Student: A lysine sits among glutamates on a helix of this bacterial DUF2185 domain-containing protein. How does an antibody Fv engage such a site?

The target sequence is: MKIQVGYIIASHDVIKSGKSIGYLYREEPDSKEDSGWRVFSGLENKEYVENANNFSMYNASTIVEIDPLIATVLETPYPASFERDEESGCFVRIKE

The starting design is: VH: QVQLVQSGAEVKKPGASVKVSCKASGYTFTKREINWVRQAPGQGLEWMGLINPLDGKTNYAQKLQGRVTMTTDTSTSTAYMELRSLRSDDTAVYYCARWDYVYGLLYWGQGTLVTVSS VL: DIQMTQSPSSLSASVGDRVTITCKASQNINKKVGWYQQKPGKAPKRLIYSARRRLSGVPSRFSGSGSGTEFTLTISNLQPEDFATYYCQQDKSVPVTFGQGTKLEIK

This is the structural model for those sequences.
């Protein structure tokens, strides 16, 4: 099945610096075109995250090409958050 | 599950120092910043600063600059906050709290009462 | 630094009432606001993130709203357990700052 979730906001640490995706969360979308997904390497500190210039919008297919394992979680309804388990390499849901 | 457990209450004299510990469990300690927040009796919440356990980088509230030191010990997953040159108005409950990307300061320690009296 | 000005500082209400607490930021913080409940002797409990989103387990009678510089927490159909102190907090930047708090007391 094709994944149709809207655009994903991703840190440049993932997209431009090539680091693995280590953390992602889904919040309520701001529009129909917004998936609500926000994607991180997991190495970004609060100062990095505070600067909107460190992030851009991407097609979900672009993000899946970088890391196919995110496809397993992209249809999860918001709110949701996931962290990559270093041992298994899989995304594990964080319980709030 | 994420848990932050702090050291016990302390009584100090003016001019002394205090070091409060915050032991973290349920997550990879180096992946999230630890914040420290205090609350004087009957007063509001005051952010003191934060530390990134990955690289030891800190950011302190300007009011406390020069009196506070935040450190971590990654081998024990423990954060520490040391406040020096204590004054009576440093009497407060001191909390550690973990920052989370989406949820902010969601996970809090139980608090440590520090009483500064002569 | 971003200042958070919270009003009122205290508020008396009865069980069943609807109350509103307001927080104003000194500059635009988009939706980077949290709301906390604190009961005596306890750590603050986060209720709301991103201005209007409830954390898991928070009753629907708690409602956050706002964007930019003005934010509200509304508590409908007040219950006895809701009498506590409430804080807003900006998440936009360090230093992290809190409103001075609103003590909600039973009338």
């Amino acid at each position: 099945m094709k994944i149709q979730v809207g655009y994903i906001i991703a840190s440049h640490d993932v997209i431009k610096s090539g680091k693995s995706i280590g953390y992602l969360y889904r919040e309520e979308p701001d529009s129909k075109e917004d998936s609500g997904w926000r994607v991180f390497s997991g190495l970004e500190n609060k100062e990095y995250v505070e600067n909107a210039n460190n992030f851009s919008m991407y097609n979900a297919s672009t993000i899946v090409e970088i890391d196919p394992l995110i496809a397993t979680v992209l249809e999860t309804p918001y709110p949701a958050s996931f962290e990559r388990d270093e041992e298994s390499g899989c995304f594990v849901r964080i319980k709030e | 599950q994420v848990q932050l457990v702090q050291s016990g209450a302390e009584v100090k004299k003016p001019g002394a120092s205090v070091k409060v510990s915050c032991k973290a469990s349920g997550y990879t300690f180096t992946k999230r910043e630890i914040n420290w927040v205090r609350q004087a009796p009957g007063q509001g919440l005051e952010w003191m600063g934060l530390i990134n356990p990955l690289d030891g980088k800190t950011n302190y509230a300007q009011k406390l600059q020069g009196r506070v030191t935040m450190t971590t010990d990654t081998s024990t997953s423990t954060a520490y906050m040391e406040l020096r040159s204590l004054r009576s108005d440093d009497t407060a409950v001191y909390y550690c709290a973990r920052w989370d990307y989406v949820y902010g300061l969601l996970y809090w320690g139980q608090g440590t009462l520090v009483t500064v009296s002569s | 630094d971003i200042q958070m000005t919270q009003s009122p500082s205290s508020l008396s209400a009865s069980v069943g009432d609807r109350v509103t607490i307001t927080c104003k930021a000194s500059q635009n913080i988009n939706k980077k606001v949290g709301w906390y409940q604190q009961k005596p002797g306890k750590a603050p409990k986060r209720l709301i993130y991103s201005a209007r989103r409830r954390l898991s387990g928070v009753p629907s009678r708690f409602s956050g709203s706002g964007s930019g510089t003005e934010f509200t927490l509304t508590i409908s159909n007040l219950q006895p357990e809701d009498f506590a102190t409430y804080y807003c907090q900006q998440d936009k930047s360090v230093p992290v700052t809190f409103g001075q708090g609103t003590k909600l007391e039973i009338k």

Tutor: The structures and effects described here come from computation, not experiment. Numbering runs sequentially along each chain; binder residues carry VH or VL, and the rest are the target's.

That lysine is Lys46. At the start, VH Trp99 rests against it, while VH Glu33 and the backbone of VL Asp91 hydrogen-bond to it. VH Tyr101 covers Tyr23, Phe40 and Val49, and basic binder residues pair with Glu28, Glu83 and Glu86.

Student: In the first trial, what happens to binding with VH p.Glu33Tyr?

Tutor: It is predicted to go down. VH Glu33, in CDR-H1, lies against Asn45 and hydrogen-bonds to the backbone of Lys46. With tyrosine, the binder cannot be placed reliably on the target. The ring may be too bulky here, and it replaces a carboxylate well suited to accepting a backbone hydrogen bond. The starting design stays.

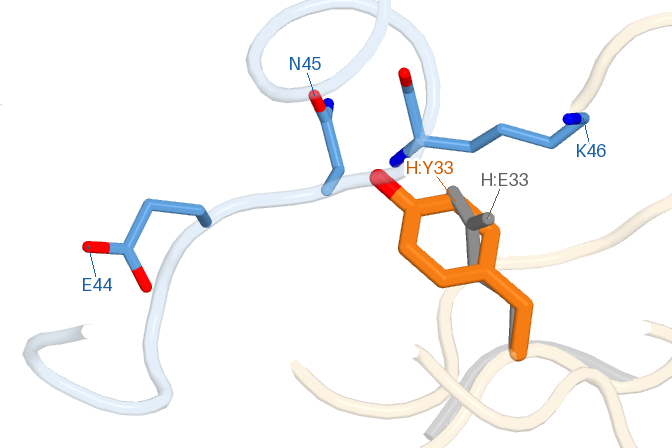
VH p.Glu33Tyr is laid onto the earlier pose, with the old side chain gray, the new one orange, and target Glu44, Asn45 and Lys46 blue. Each close-up shows one of several predicted models, with close polar atoms joined by dashes; the description keeps to bonds found in a majority of the models.

Student: Is the binder weaker or stronger with VH p.Asn52Phe/VL p.Lys31Arg?

Tutor: Stronger, by prediction. In CDR-H2, VH Asn52 only grazes Asn45, whereas phenylalanine spreads its broad face over Leu43 and Asn45. In CDR-L1, VL Lys31 has no lasting contact, but arginine reaches Asp30 for a salt bridge. Either could help, and this trial cannot separate them. Both are carried forward.

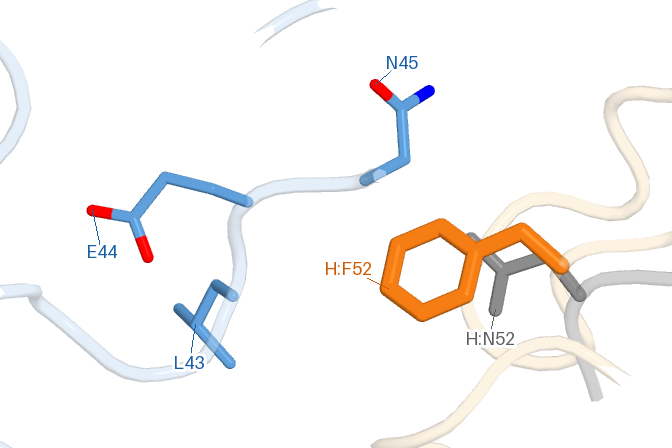
VH p.Asn52Phe is shown with target Leu43, Glu44 and Asn45.

Student: If VH p.Asp100Lys/VL p.Tyr49Leu were made, would the binder lose its grip?

Tutor: Yes, its modelled grip loosens greatly. VH Asp100 in CDR-H3 just brushes Tyr23, as framework VL Tyr49 does Pro79, yet the variant has no dependable binding arrangement. Such faint contacts don't explain the loss. The charge reversal or the missing ring might disturb the antibody's own loops. Neither substitution is kept.

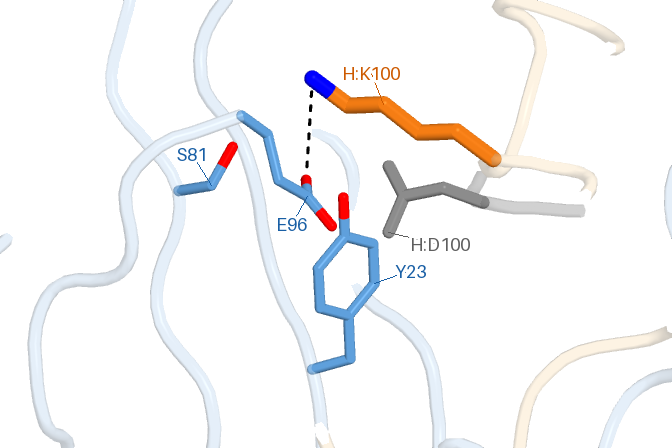
VH p.Asp100Lys is shown with target Tyr23, Ser81 and Glu96.

Student: With VH p.Val102Gln, does the binder become less sticky?

Tutor: No, it is expected to become far stickier. Both side chains at this CDR-H3 position lean on Tyr25, so the local contact doesn't explain the gain. Elsewhere, VL Lys32 acquires a salt bridge with Glu50. Perhaps the longer, polar glutamine lets the Fv settle better on this acidic surface. It joins the best design so far.

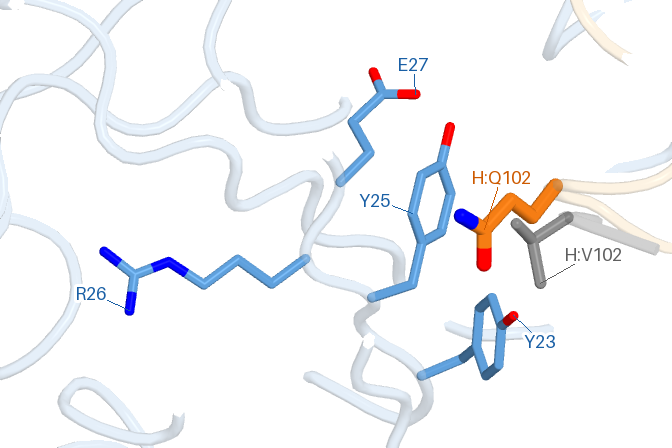
VH p.Val102Gln is shown with target Tyr23, Tyr25, Arg26 and Glu27.

Student: Does VH p.Tyr103Phe compromise binding relative to the best design so far?

Tutor: No, predicted binding about matches it. Either ring at this CDR-H3 position sits against Glu96, which suggests that the hydroxyl adds little in this design. With nothing gained, tyrosine stays.

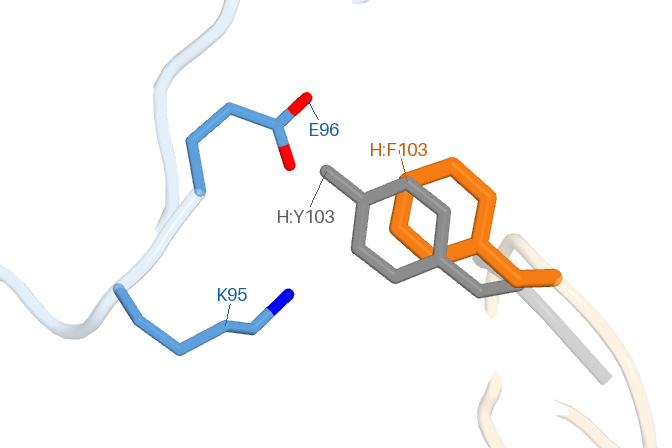
VH p.Tyr103Phe is shown with target Lys95 and Glu96.

Student: What consequence do you predict for target engagement from the reversion VH p.Phe52Asn?

Tutor: Much weaker engagement is expected. VH Phe52 now covers Glu44 and Asn45, while asparagine hardly reaches Asn45. Other contacts go too: VH Leu54 with Leu43, the VH Tyr101 hydrogen bond to Glu44, and the VH Lys31 bridge to Glu86. VH Arg32 gains a bridge to Glu83, but VL Asp91 comes near the like-charged Glu50.

This isolates the phenylalanine's contribution in this design, where its ring seems to steady the surrounding contacts. It is retained.

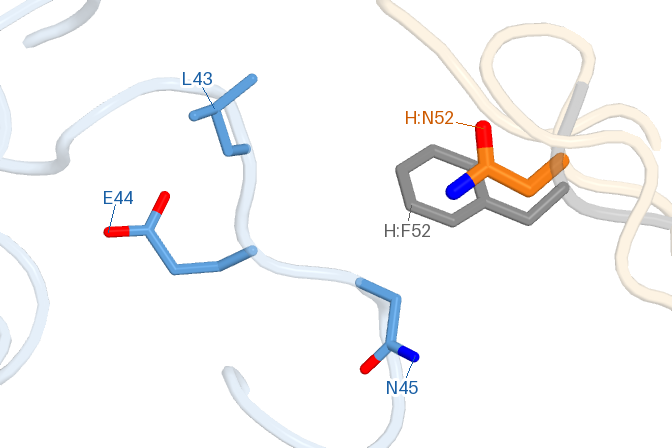
VH p.Phe52Asn is shown with target Leu43, Glu44 and Asn45.

Student: What happens to binding in the VH p.Leu54Gln variant?

Tutor: Computed binding goes down. Both residues meet Leu43 from CDR-H2, but a polar amide is probably a poorer partner for that hydrophobic side chain than another leucine. A new salt bridge between VH Lys31 and Glu83 doesn't make up the difference, so leucine stays.

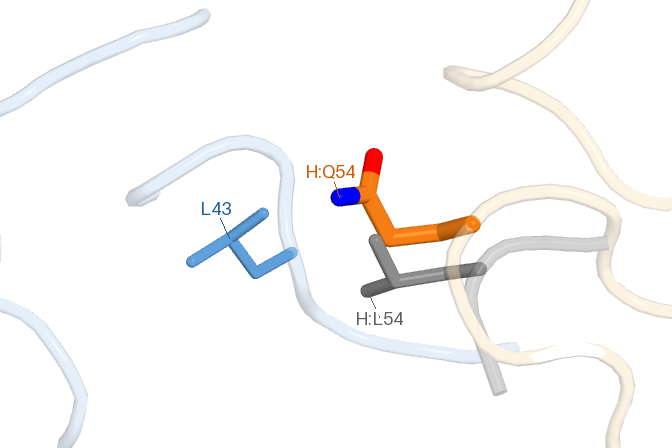
VH p.Leu54Gln is shown with target Leu43.

Student: Weaker or stronger: the binder with VL p.Asp91Tyr?

Tutor: Far weaker, in the prediction. VL Asp91, in CDR-L3, hydrogen-bonds through its backbone to Lys46; tyrosine only skims Lys46 and Glu50. VL Lys32 loses its bridge to Glu50 and VH Tyr101 its packing against Gly42, although VH Arg32 picks up Glu83.

Tyrosine has the same backbone atoms, so its bulk or the lost charge presumably shifts the loop. Even a backbone contact can depend on the side chain. Aspartate is kept.

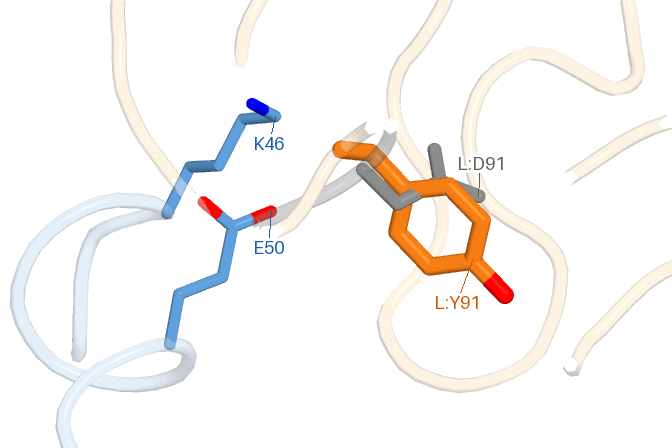
VL p.Asp91Tyr is shown with target Lys46 and Glu50.

Student: If VH p.Glu33Tyr were made again, now on the best design so far, would it lose grip?

Tutor: Yes, the predicted grip loosens sharply. Glutamate nestles against Asn45 and Lys46, and with tyrosine there is again no convincing placement of the binder. The gains elsewhere don't rescue it, which points to a local mismatch of size or charge. VH Glu33 remains.

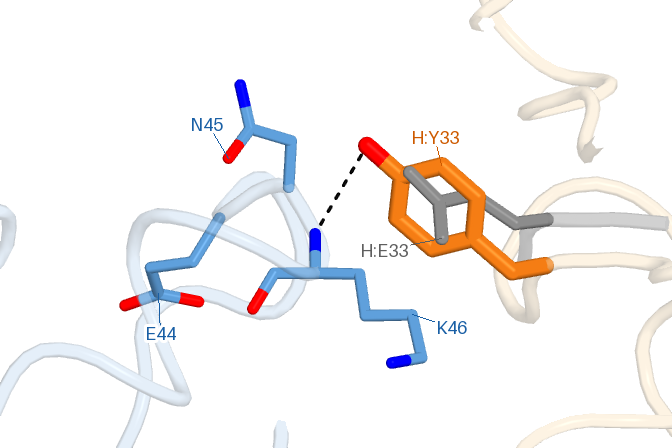
VH p.Glu33Tyr is shown with target Glu44, Asn45 and Lys46.

Student: Can you tell me whether VH p.Tyr107Phe makes the binder less sticky?

Tutor: It is modelled as about equally sticky. This tyrosine at the end of CDR-H3 has only a glancing contact with Glu96, and phenylalanine has no persistent one. There seems to be little to lose at this edge of the interface. The substitution isn't adopted.

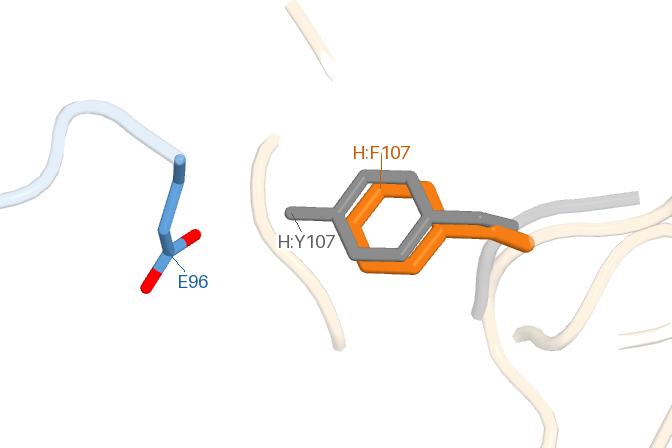
VH p.Tyr107Phe is shown with target Glu96.

Student: Does VH p.Gly104Glu compromise binding?

Tutor: No, it's a predicted improvement. Glycine at this CDR-H3 position makes no stable contact, while glutamate forms a salt bridge with Lys46. It also comes close to Glu50, but the attraction apparently outweighs that repulsion. An added acid can suit even an acidic target when it reaches a positive group. This one is carried forward.

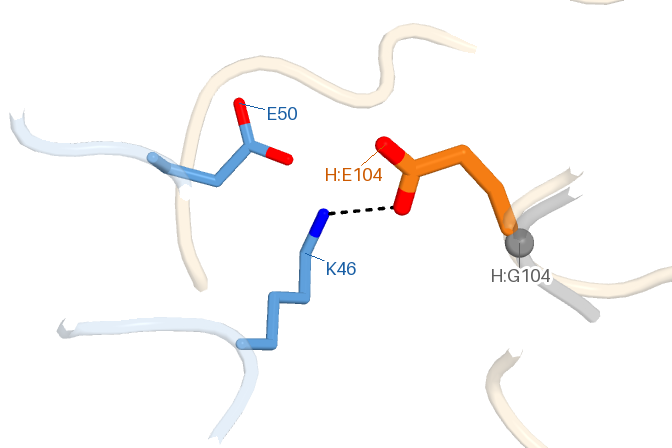
VH p.Gly104Glu is shown with target Lys46 and Glu50.

Student: Predict the consequence of VH p.Trp99Tyr for target engagement.

Tutor: Engagement is computed to be much weaker. In CDR-H3, VH Trp99 spans Asn45, Lys46 and Val49, whereas tyrosine holds only Lys46. The VH Tyr101 hydrogen bond to Glu44 and the VL Lys32 bridge to Glu50 also disappear. VL Val94 gains a backbone hydrogen bond to Glu50, and VH Glu104 no longer crowds that acid, but these don't compensate. The broader indole probably fills space that a single ring cannot, so tryptophan stays.

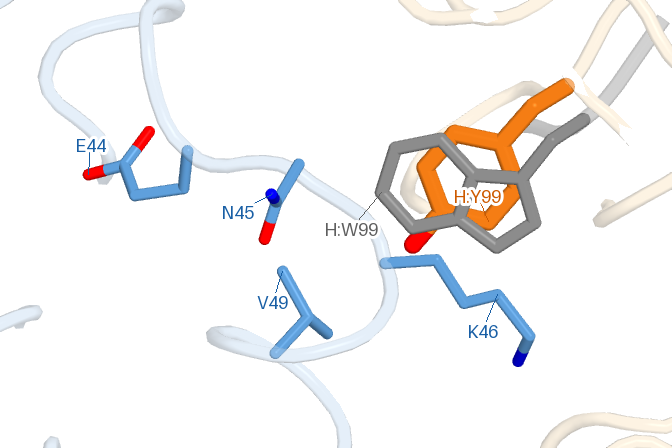
VH p.Trp99Tyr is shown with target Glu44, Asn45, Lys46 and Val49.

Student: What happens to binding with VH p.Thr30Arg?

Tutor: It is expected to stay about where it is. Threonine at this CDR-H1 position has no regular partner; arginine bridges to Glu86, and VH Lys31 gains contact with Leu43. The new ion pair may be too exposed to repay the cost of shedding water and ordering a flexible side chain. Threonine is retained.

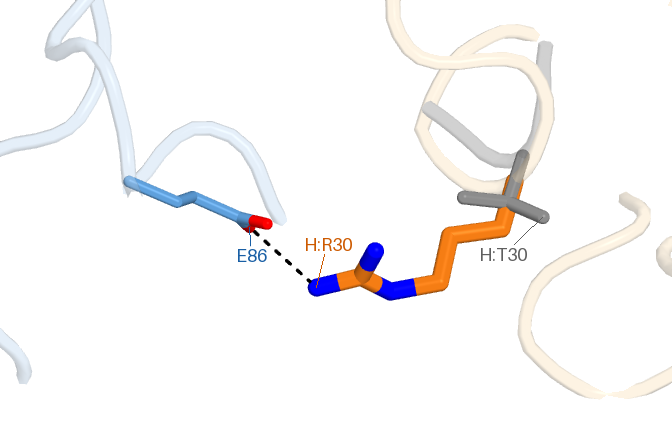
VH p.Thr30Arg is shown with target Glu86.

Student: Is the binder with VH p.Asp100Asn weaker or stronger?

Tutor: Neither, by prediction. Aspartate scarcely meets Tyr23, and the similarly sized asparagine hydrogen-bonds to Glu96. The negative charge therefore looks dispensable at this CDR-H3 position, yet the new bond brings no clear benefit. Aspartate stays.

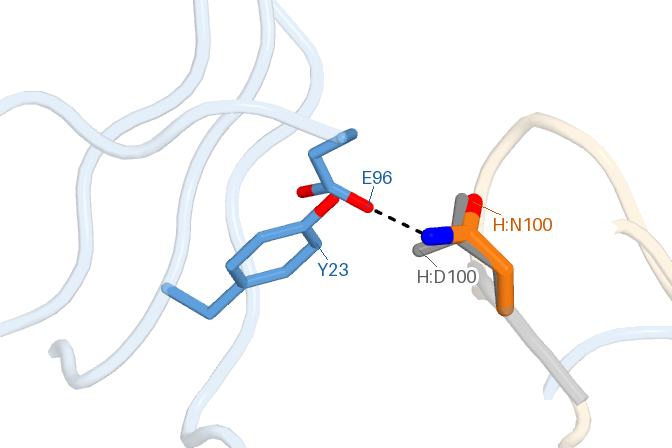
VH p.Asp100Asn is shown with target Tyr23 and Glu96.

Student: If VH p.Phe52Asn/VL p.Val96Phe were made, would the binder lose grip?

Tutor: No, its computed grip stays about the same. VH position 52 again trades packing against Glu44 and Asn45 for a faint touch on Asn45. In CDR-L3, however, VL Phe96 presses against Lys46, which valine hardly reaches, and VH Glu33 gains a hydrogen bond to Asn45.

Since the reversion alone is so costly in the earlier trial, the new ring plausibly compensates. But it isn't tested alone, and this design also contains VH Glu104. The pair isn't adopted.

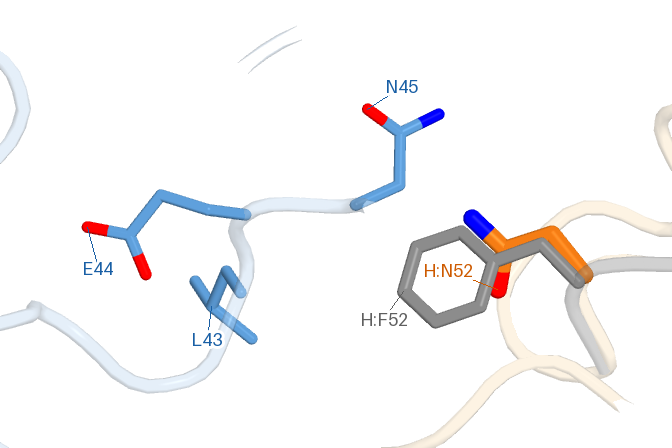
VH p.Phe52Asn, from the paired substitution, is shown with target Leu43, Glu44 and Asn45.

Student: Which design is best overall?

Tutor: The one carrying VH p.Asn52Phe/VH p.Val102Gln/VH p.Gly104Glu/VL p.Lys31Arg. It is predicted to bind far better than the start, with a confidently modelled interface.

Its sequence is: VH: QVQLVQSGAEVKKPGASVKVSCKASGYTFTKREINWVRQAPGQGLEWMGLIFPLDGKTNYAQKLQGRVTMTTDTSTSTAYMELRSLRSDDTAVYYCARWDYQYELLYWGQGTLVTVSS VL: DIQMTQSPSSLSASVGDRVTITCKASQNINRKVGWYQQKPGKAPKRLIYSARRRLSGVPSRFSGSGSGTEFTLTISNLQPEDFATYYCQQDKSVPVTFGQGTKLEIK

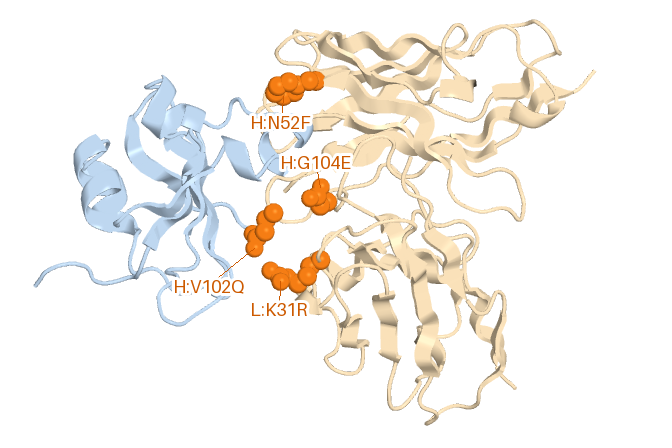
The whole final complex is shown with the target pale blue, the binder pale orange, and side chains that differ from the start as orange spheres.

Student: So what does this target want from a binder?

Tutor: The predictions favor surrounding Lys46 with a broad aromatic, VH Trp99, and with acids: VH Glu33 at its backbone, VH Glu104 at its charge, and VL Asp91 offering a backbone hydrogen bond. Along Leu43 to Asn45, they favor an aromatic at VH 52 and a hydrophobic residue at VH 54, though a ring at VL 96 may offset losing the former. Against Tyr25, they prefer glutamine to valine at VH 102.

VH Tyr101 has extensive contacts, including Tyr23, Phe40 and Glu44, but is never varied. Basic residues meet the surrounding acids: VH Lys31 pairs with Glu86, VH Lys57 with Glu47, VL Lys32 with Glu50, VL Arg52 with Glu28, and VL Arg53 with Glu27 and Asp30. The value of VL Arg31 is unresolved, as its bridge isn't among the final contacts.

The predictions disfavor tyrosine at VH 33, VH 99 or VL 91, glutamine at VH 54, and the combination of VH Lys100 with VL Leu49. Extra polar contacts to Glu86 or Glu96 earn little, so they favor preserving the close fit around Lys46 first.